Q: What surface does the binder cover on the bacterial endoribonuclease YbeY? These are the sequences.

Target: MPRVEFFSEEPVRGLNIRKLRNFTSRAAGELSLQCPVNVVLTGSQGIKKLNRRFFSKTGVTDVMAFDLGRPPLPVGGKFCEIYVCLSEARKAALRLGHGIGKELRILIVHGLLHLSGMDDLSPSAKNKMLEAGDELVNKLER

Starting minibinder: NKAFDNMLKRVRMAIKLVEEKIKKSKDPGALKKKLEKGKKDYEEAKKNGDKVNLFITLMALMQ

The two are predicted to dock like this:
């Protein structure tokens, strides 16, 4: 299973980071991802900066995923980063009536699916991604 | 934190790569401007623990 690290720019009150890290590593393994993954929990200002500088790879504004390591750098080699807006995730969890842990797992899986090569450029591709995401979250929650 | 520290290392190496490109360039003006901004942004992001700005700095230096 690929190595996963978490970094948070926001308070992580109510989060089980160890459980999220383990879930993310298992999900990345199920998708056969080979690169290390960093998950960065940021705020709305952070995600806005990223949106201004880059196009979102996930098609959602509260998560962005980047496949890094090119051009080659002397240290670290290839790696992947997933940026999640924690404040937007907390709002969505309340609106949808489930816990923040579940909302974060959903967003992280969307980032991982993009890194694995799926897209959401058409309605059919978007539905495929949503179905794959739901299936993976449900499978690993057991 | 390993993710933050690893990004610090990557930005420092990107700075070195731009410095080497400047040494080999006949017309390094744009590279010098990029380096000056990159060094400033790196120090500010490091000081503030700002992972997002550190990532943005890396991507700008690598362009």
């Amino acid at each position: 299973m690929p190595r996963v690290e978490f970094f948070s720019e926001e308070p992580v009150r109510g989060l089980n980071i160890r459980k999220l890290r383990n879930f993310t590593s298992r999900a990345a393994g199920e998708l056969s991802l080979q690169c290390p993954v960093n998950v960065v929990l940021t705020g709305s200002q952070g995600i806005k900066k990223l949106n201004r500088r880059f196009f979102s790879k996930t098609g959602v504004t509260d998560v962005m995923a980047f496949d890094l390591g090119r051009p080659p750098l002397p240290v670290g080699g290839k790696f992947c980063e997933i940026y999640v807006c924690l404040s937007e995730a907390r709002k969505a969890a309340l609106r949808l009536g489930h816990g923040i842990g579940k909302e974060l797992r959903i967003l992280i899986v969307h980032g991982l699916l993009h890194l694995s090569g799926m897209d959401d450029l058409s309605p059919s591709a978007k539905n495929k991604m949503l179905e794959a995401g739901d299936e993976l979250v449900n499978k690993l929650e057991r | 934190n390993k993710a933050f520290d690893n990004m610090l290392k990557r930005v420092r190496m990107a700075i070195k790569l731009v410095e080497e490109k400047i040494k080999k360039s006949k017309d390094p003006g744009a590279l010098k401007k990029k380096l000056e901004k990159g060094k400033k942004d790196y120090e500010e992001a490091k000081k503030n623990g700002d992972k997002v700005n550190l990532f943005i700095t890396l991507m700008a230096l690598m362009q």

A: It covers a largely hydrophobic patch with charged residues around it. The target contributes strands bearing F7, V40, F66, E81 and Y83, a helix bearing K49, L50, R53 and F54, and loop residues including E9 and the stretch from L73 to F79. The binder meets them mainly with its first and third helices. All structures and binding effects here are computed, not measured, and may be mistaken. Each trial is compared with the working design, initially the starting sequence, and only improvements are carried forward.

Q: What does D50->P do to the binder?

A: Predicted affinity falls sharply. D50, in the loop before helix 3, forms a salt bridge with target K49 and lies near the like-charged E9. The proline variant cannot be placed reliably. Losing the bridge or constraining the loop's backbone could be responsible.

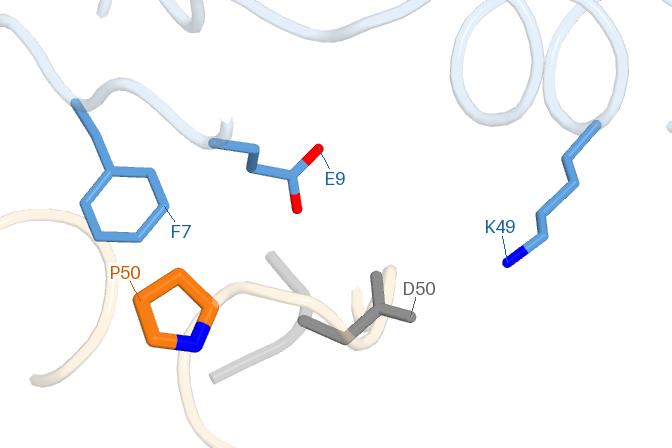
D50->P, laid onto the earlier design's pose near target F7, E9 and K49, with the old side chain gray, the new one orange and target residues blue. In every panel, a dashed line is a polar contact in that particular model; the text goes by what most predictions agree on, which may be fewer bonds.

Q: And V52->L?

A: Predicted affinity is lower. V52, in helix 3, nestles among target T42, G46, K49, L50 and Y83 while its backbone hydrogen-bonds to E9. Leucine leaves the binding pose uncertain, perhaps because the longer side chain does not fit there.

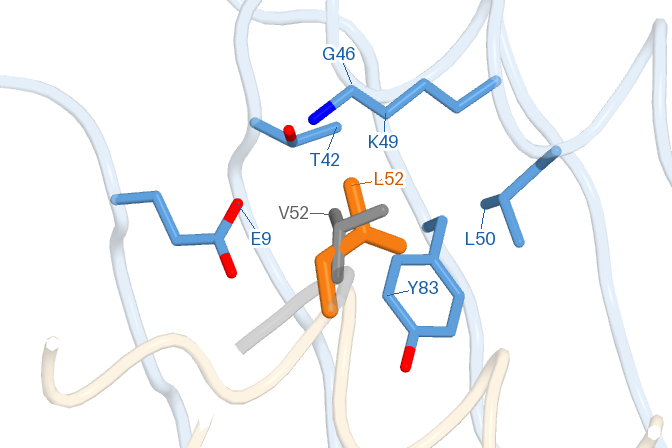
V52->L with target E9, T42, G46, K49, L50 and Y83.

Q: How about D50->S?

A: Predicted affinity is essentially unchanged, so D50 stays. Serine gives up both the bridge to target K49 and the repulsion from E9, which it only grazes. Binder V52 gains contact with E9, and M62 with L73. The bridge seems dispensable, which points to backbone constraint as proline's problem.

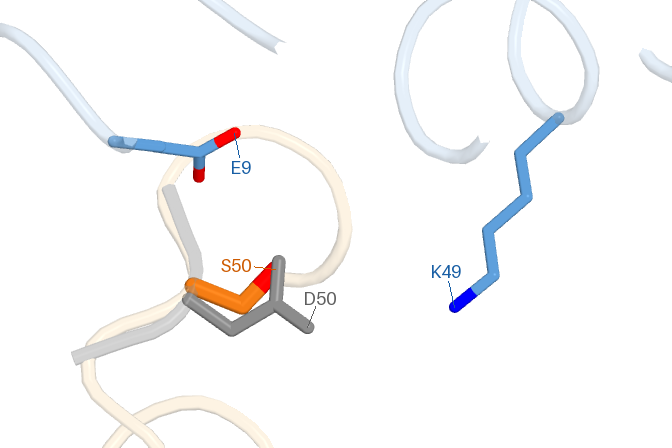
D50->S beside target E9 and K49.

Q: What happens with L17->V/Q63->E?

A: Predicted affinity rises, and both mutations enter the working design. Neither original residue has a lasting target contact. Now V17 in helix 1 touches target P74, E63 at the binder's end forms a salt bridge with R53, and binder M62 meets L73. Both the hydrophobic contact and the charge pair are plausible gains, but their shares cannot be separated.

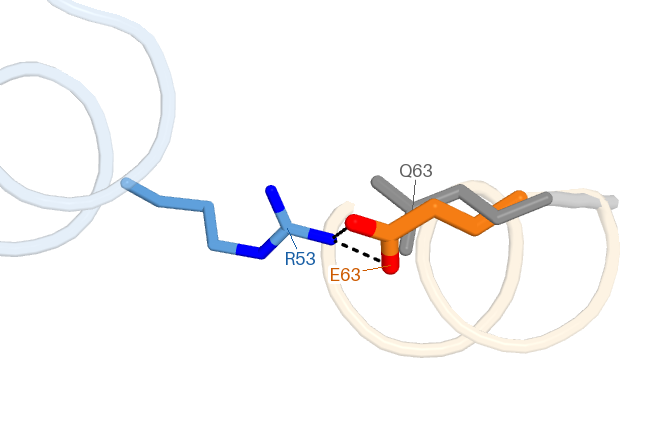
Q63->E with target R53.

Q: What does V52->I give?

A: Computed binding goes down, so valine remains. Isoleucine reaches the same target residues, but the backbone hydrogen bonds from binder positions 51 and 52 to E9 disappear, as does the one from N1 to F6. Binder A3 picks up F7. Taken with leucine, this suggests a pocket too tight for an extra carbon.

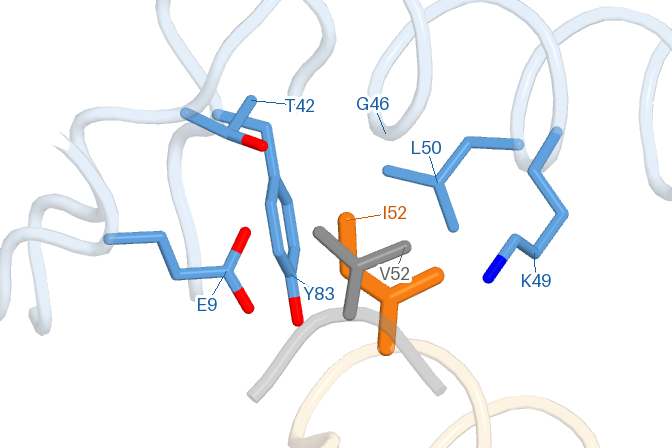
V52->I amid target E9, T42, G46, K49, L50 and Y83.

Q: What about R10->K?

A: Predicted affinity is higher, and K10 is adopted. In helix 1, arginine hydrogen-bonds to the backbone of target V75, G76 and G77. Lysine keeps the bonds to V75 and G76 and still lies against V75 and F79. Elsewhere, binder F55 gains contact with E81, L58 with V75 and M62 with P74. The benefit may come from helix 3 settling closer, more than from lysine itself.

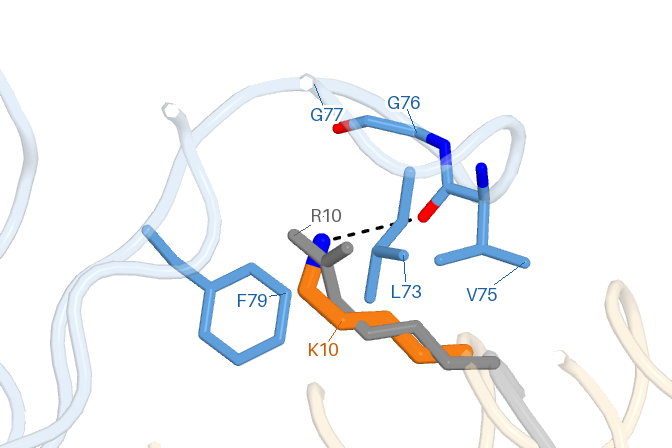
R10->K with target L73, V75, G76, G77 and F79.

Q: How does L58->I fare?

A: Predicted affinity falls, and leucine is kept. L58 in helix 3 rests against target V75, whereas isoleucine finds no consistent partner, and binder K10 also loses its nonpolar contact with V75. Branching nearer the backbone probably gives the wrong shape to reach this loop.

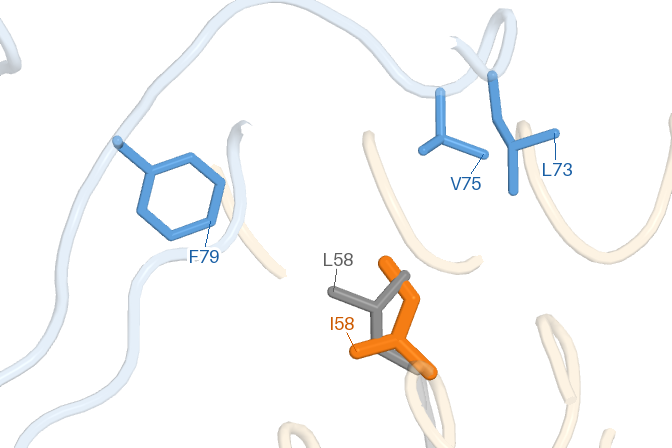
L58->I near target L73, V75 and F79.

Q: And F4->L/A60->L?

A: Computed binding goes down, so neither is kept. Position 4 in helix 1 still touches target F7, and position 60 in helix 3 only brushes R53 either way. Binder A3 loses N38, and L58 loses V75. Leucine may match F7 less well than an aromatic ring does, but either mutation could be responsible.

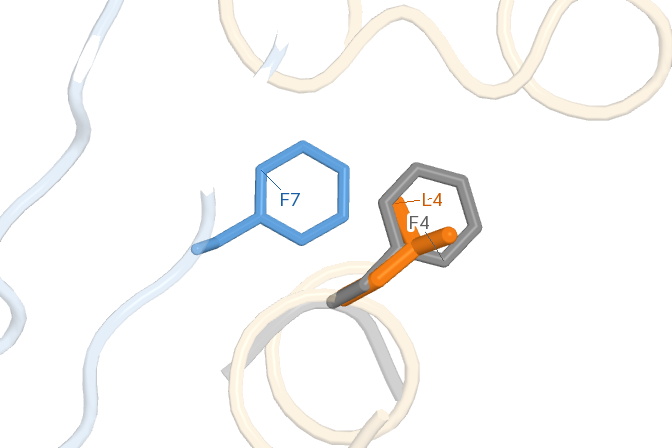
F4->L beside target F7.

Q: What comes of K51->I?

A: Predicted affinity holds about level, and K51 stays. Lysine, early in helix 3, lies against target F7, E9 and V40, forms a salt bridge with E81 and hydrogen-bonds to Y83. Isoleucine loses those polar links but keeps the packing and the backbone bond to E9. Binder M7 also leaves F79, and V52 leaves T42. Much of this position's value seems to lie in its nonpolar portion and backbone.

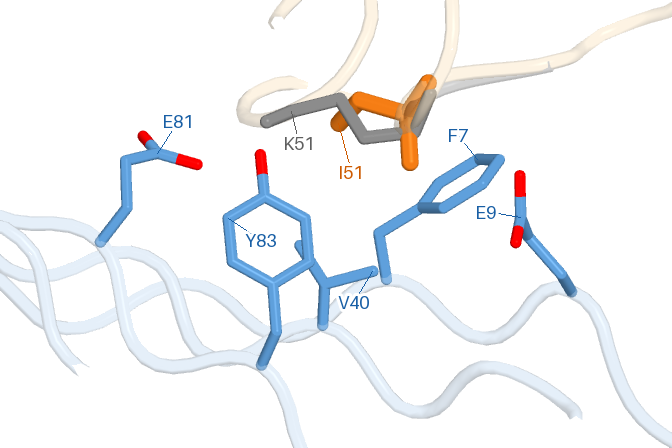
K51->I with target F7, E9, V40, E81 and Y83.

Q: What about N1->I/K2->Y?

A: Predicted affinity is lower, and the pair is dropped. At the binder's tip, N1 hydrogen-bonds to the backbone of target F6 and touches F7, while K2 lies against E5. Isoleucine holds neither contact, and tyrosine hardly reaches E5. Binder A3 gains a backbone bond to E5, but K10 and L58 lose their packing against V75. Polar residues may suit this strand better, though neither mutation is isolated.

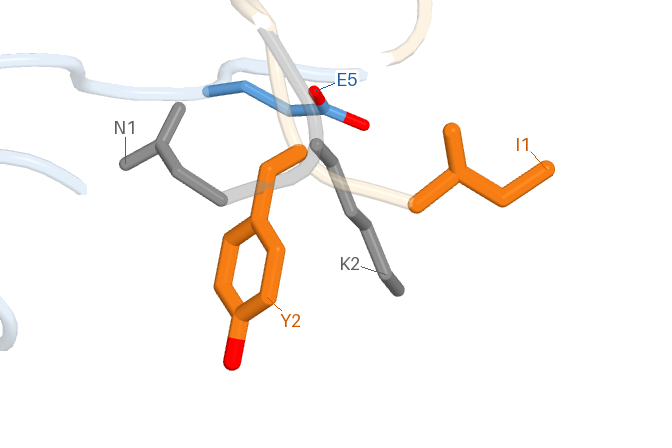
N1->I/K2->Y near target E5, with the old binder laid onto the new pose.

Q: And K2->F/F55->V?

A: Computed binding goes down steeply, so both are discarded. F55 in helix 3 spans target L50, F54, F66, L68, E81 and Y83, while valine reaches only F66 and Y83. Binder position 2 trades E5 for R3, and K10 shifts from V75 to L68 and L73. An underfilled hydrophobic pocket is a likely cause, although K2->F may contribute.

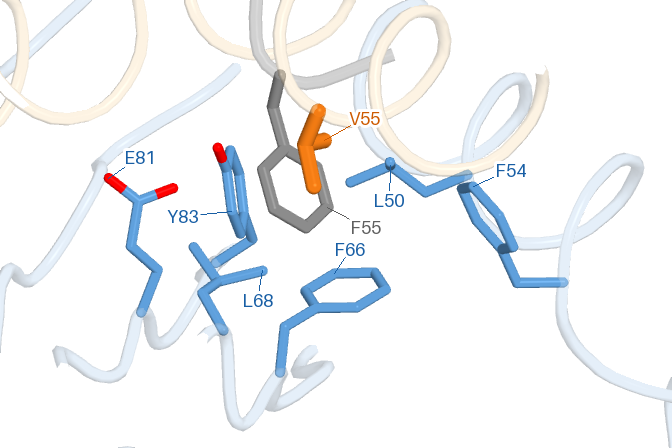
F55->V with target L50, F54, F66, L68, E81 and Y83.

Q: What does F55->Y do?

A: Predicted affinity is much lower, and phenylalanine stays. Its broad contact with the target gives way to a complex that cannot be modelled with confidence. Tyrosine adds only a hydroxyl, so the pocket probably lacks room or a suitable partner for that polar group.

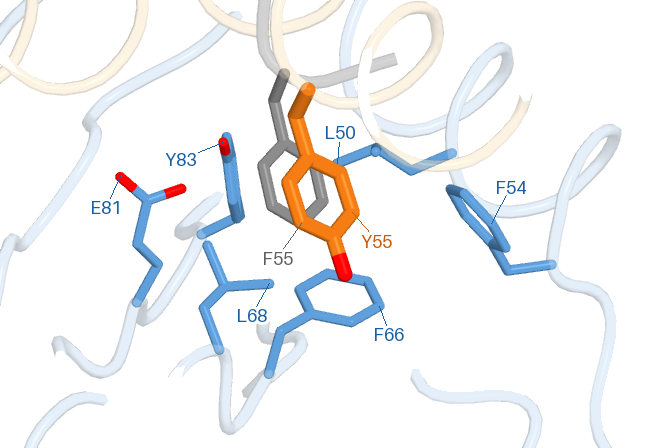
F55->Y among target L50, F54, F66, L68, E81 and Y83.

Q: And M7->I/F55->Y together?

A: Predicted affinity falls a long way, and neither is retained. M7 in helix 1 touches target F79 in the working design, but this variant has no dependable pose. Since F55->Y alone causes a large loss, all that can be said for M7->I is that it does not compensate.

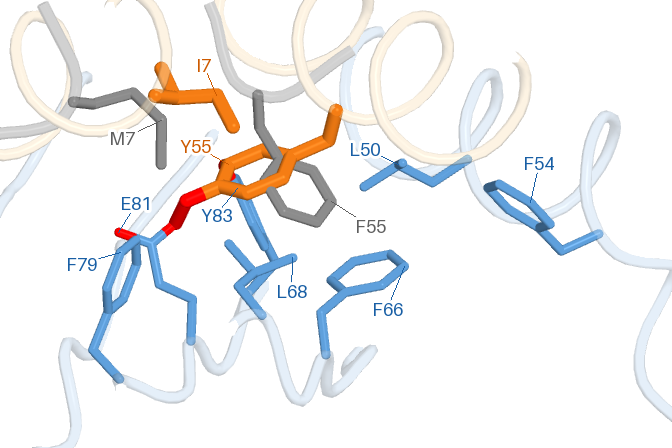
F55->Y/M7->I with target L50, F54, F66, L68, F79, E81 and Y83.

Q: How about M13->L?

A: Computed binding stays about the same, leaving M13 in place. From helix 1, methionine touches target V75 and G76, and leucine keeps only V75. Either hydrophobic side chain appears adequate.

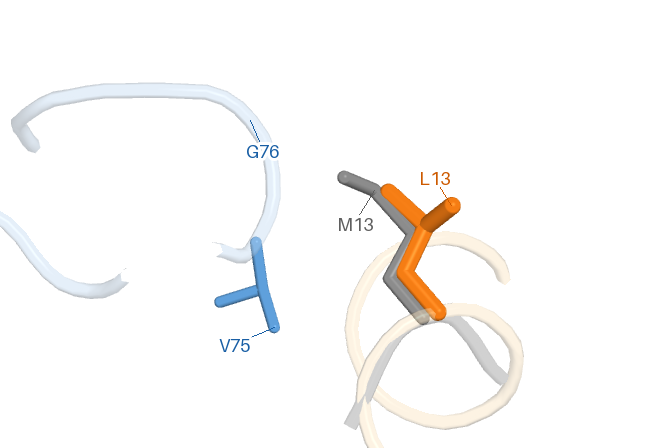
M13->L beside target V75 and G76.

Q: What happens with N1->I/I56->N?

A: Predicted affinity is far lower, so the working design stands. Binder N1 normally meets target F6 and F7, and I56 in helix 3 covers target L50. The variant's placement is too uncertain to read contacts from. Putting a polar amide against leucine could be costly, but N1->I also appears in an earlier loss, so the cause is unresolved.

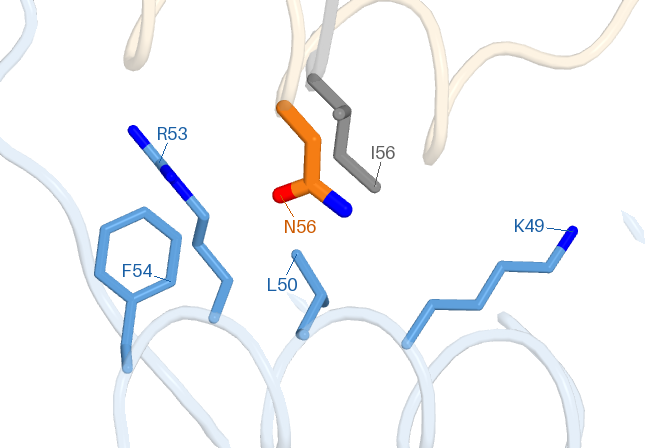
I56->N near target K49, L50, R53 and F54.

Q: And M62->F/E63->V?

A: Computed binding goes down heavily, and both are rejected. M62, late in helix 3, lies against target L73 and P74, and E63 pairs with R53. No trustworthy pose emerges for the variant. Valine cannot make that salt bridge, and a rigid ring may fit the loop less well than flexible methionine. Either or both could matter.

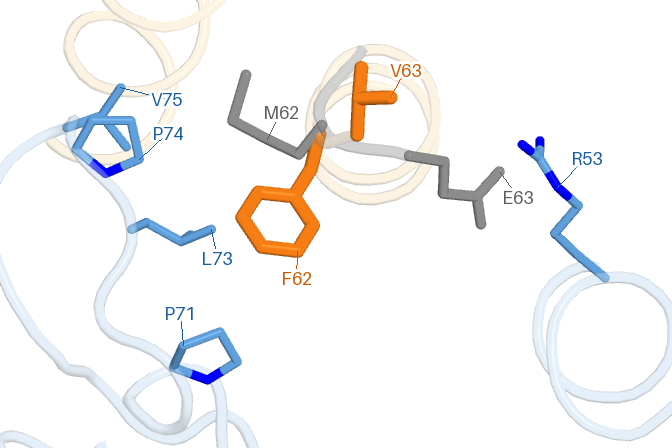
M62->F/E63->V with target R53, P71, L73, P74 and V75.

Q: What does K51->R give?

A: Predicted affinity rises, and R51 joins the working design. Arginine keeps lysine's contacts with target F7, E9 and V40, the salt bridge to E81 and the hydrogen bond to Y83. Binder A3 loses N38, and F55 loses target L50. These contacts do not explain the gain. Since isoleucine does about as well as lysine, arginine's broad, flat tip may matter more than charge alone.

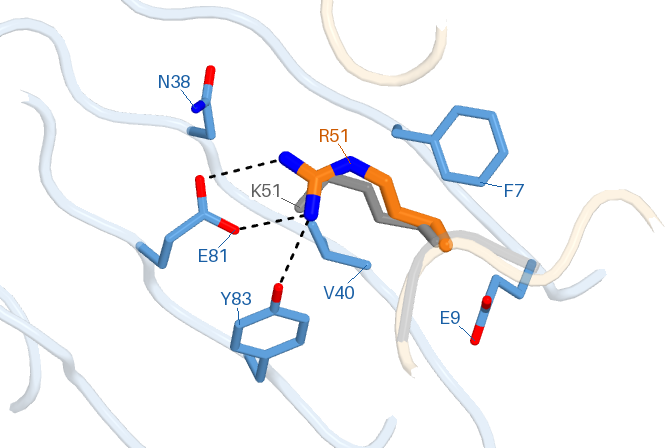
K51->R with target F7, E9, N38, V40, E81 and Y83.

Q: And K10->R?

A: Predicted affinity is little changed, so K10 remains. In this working design, lysine hydrogen-bonds only to the backbone of target V75. Arginine adds bonds to G76 and G77, while binder I56 loses contact with K49. The extra bonds bring no evident benefit, and lysine's earlier advantage seems to depend on the rest of the design.

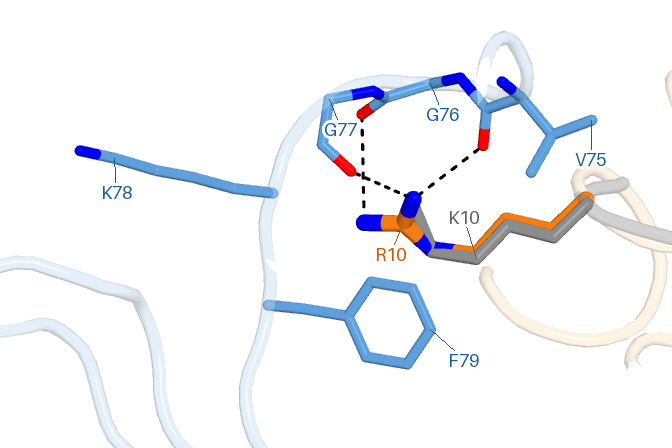
K10->R with target V75, G76, G77, K78 and F79.

Q: Which design comes out best overall?

A: The one carrying R10->K/L17->V/K51->R/Q63->E. Its predicted affinity is much higher than the starting design's, and its interface is modelled with confidence.

Its sequence is: NKAFDNMLKKVRMAIKVVEEKIKKSKDPGALKKKLEKGKKDYEEAKKNGDRVNLFITLMALME

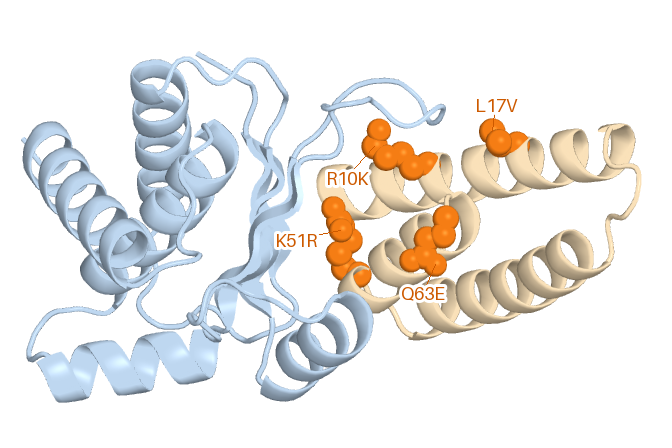
The whole final complex, with the target pale blue, the binder pale orange and side chains that differ from the start as orange spheres.

Q: What does this target want from a binder?

A: The predictions favor a closely fitted hydrophobic core on helix 3. Binder position 55 wants phenylalanine against target F54, F66, L68 and Y83. Position 52 wants valine, small enough to preserve the backbone bonds to target E9, and position 58 prefers leucine for reaching V75. Arginine does best at 51, lying across target F7 and V40 and engaging E81 and Y83.

Around that core, the favored design meets the target's L73 to F79 loop with a basic residue at 10 and hydrophobic ones at 13, 17 and 62. It sets I56 against target L50, E63 against R53, and N1 and F4 against F7. Support for those choices at 1, 4, 17, 56, 62 and 63 comes from paired mutations, so it is less certain.

The predictions argue against proline at binder position 50, larger side chains at 52, tyrosine at 55 and isoleucine at 58, and probably against shrinking 55 or making 56 polar. On this surface, they tend to reward precise shape more than additional polar contacts.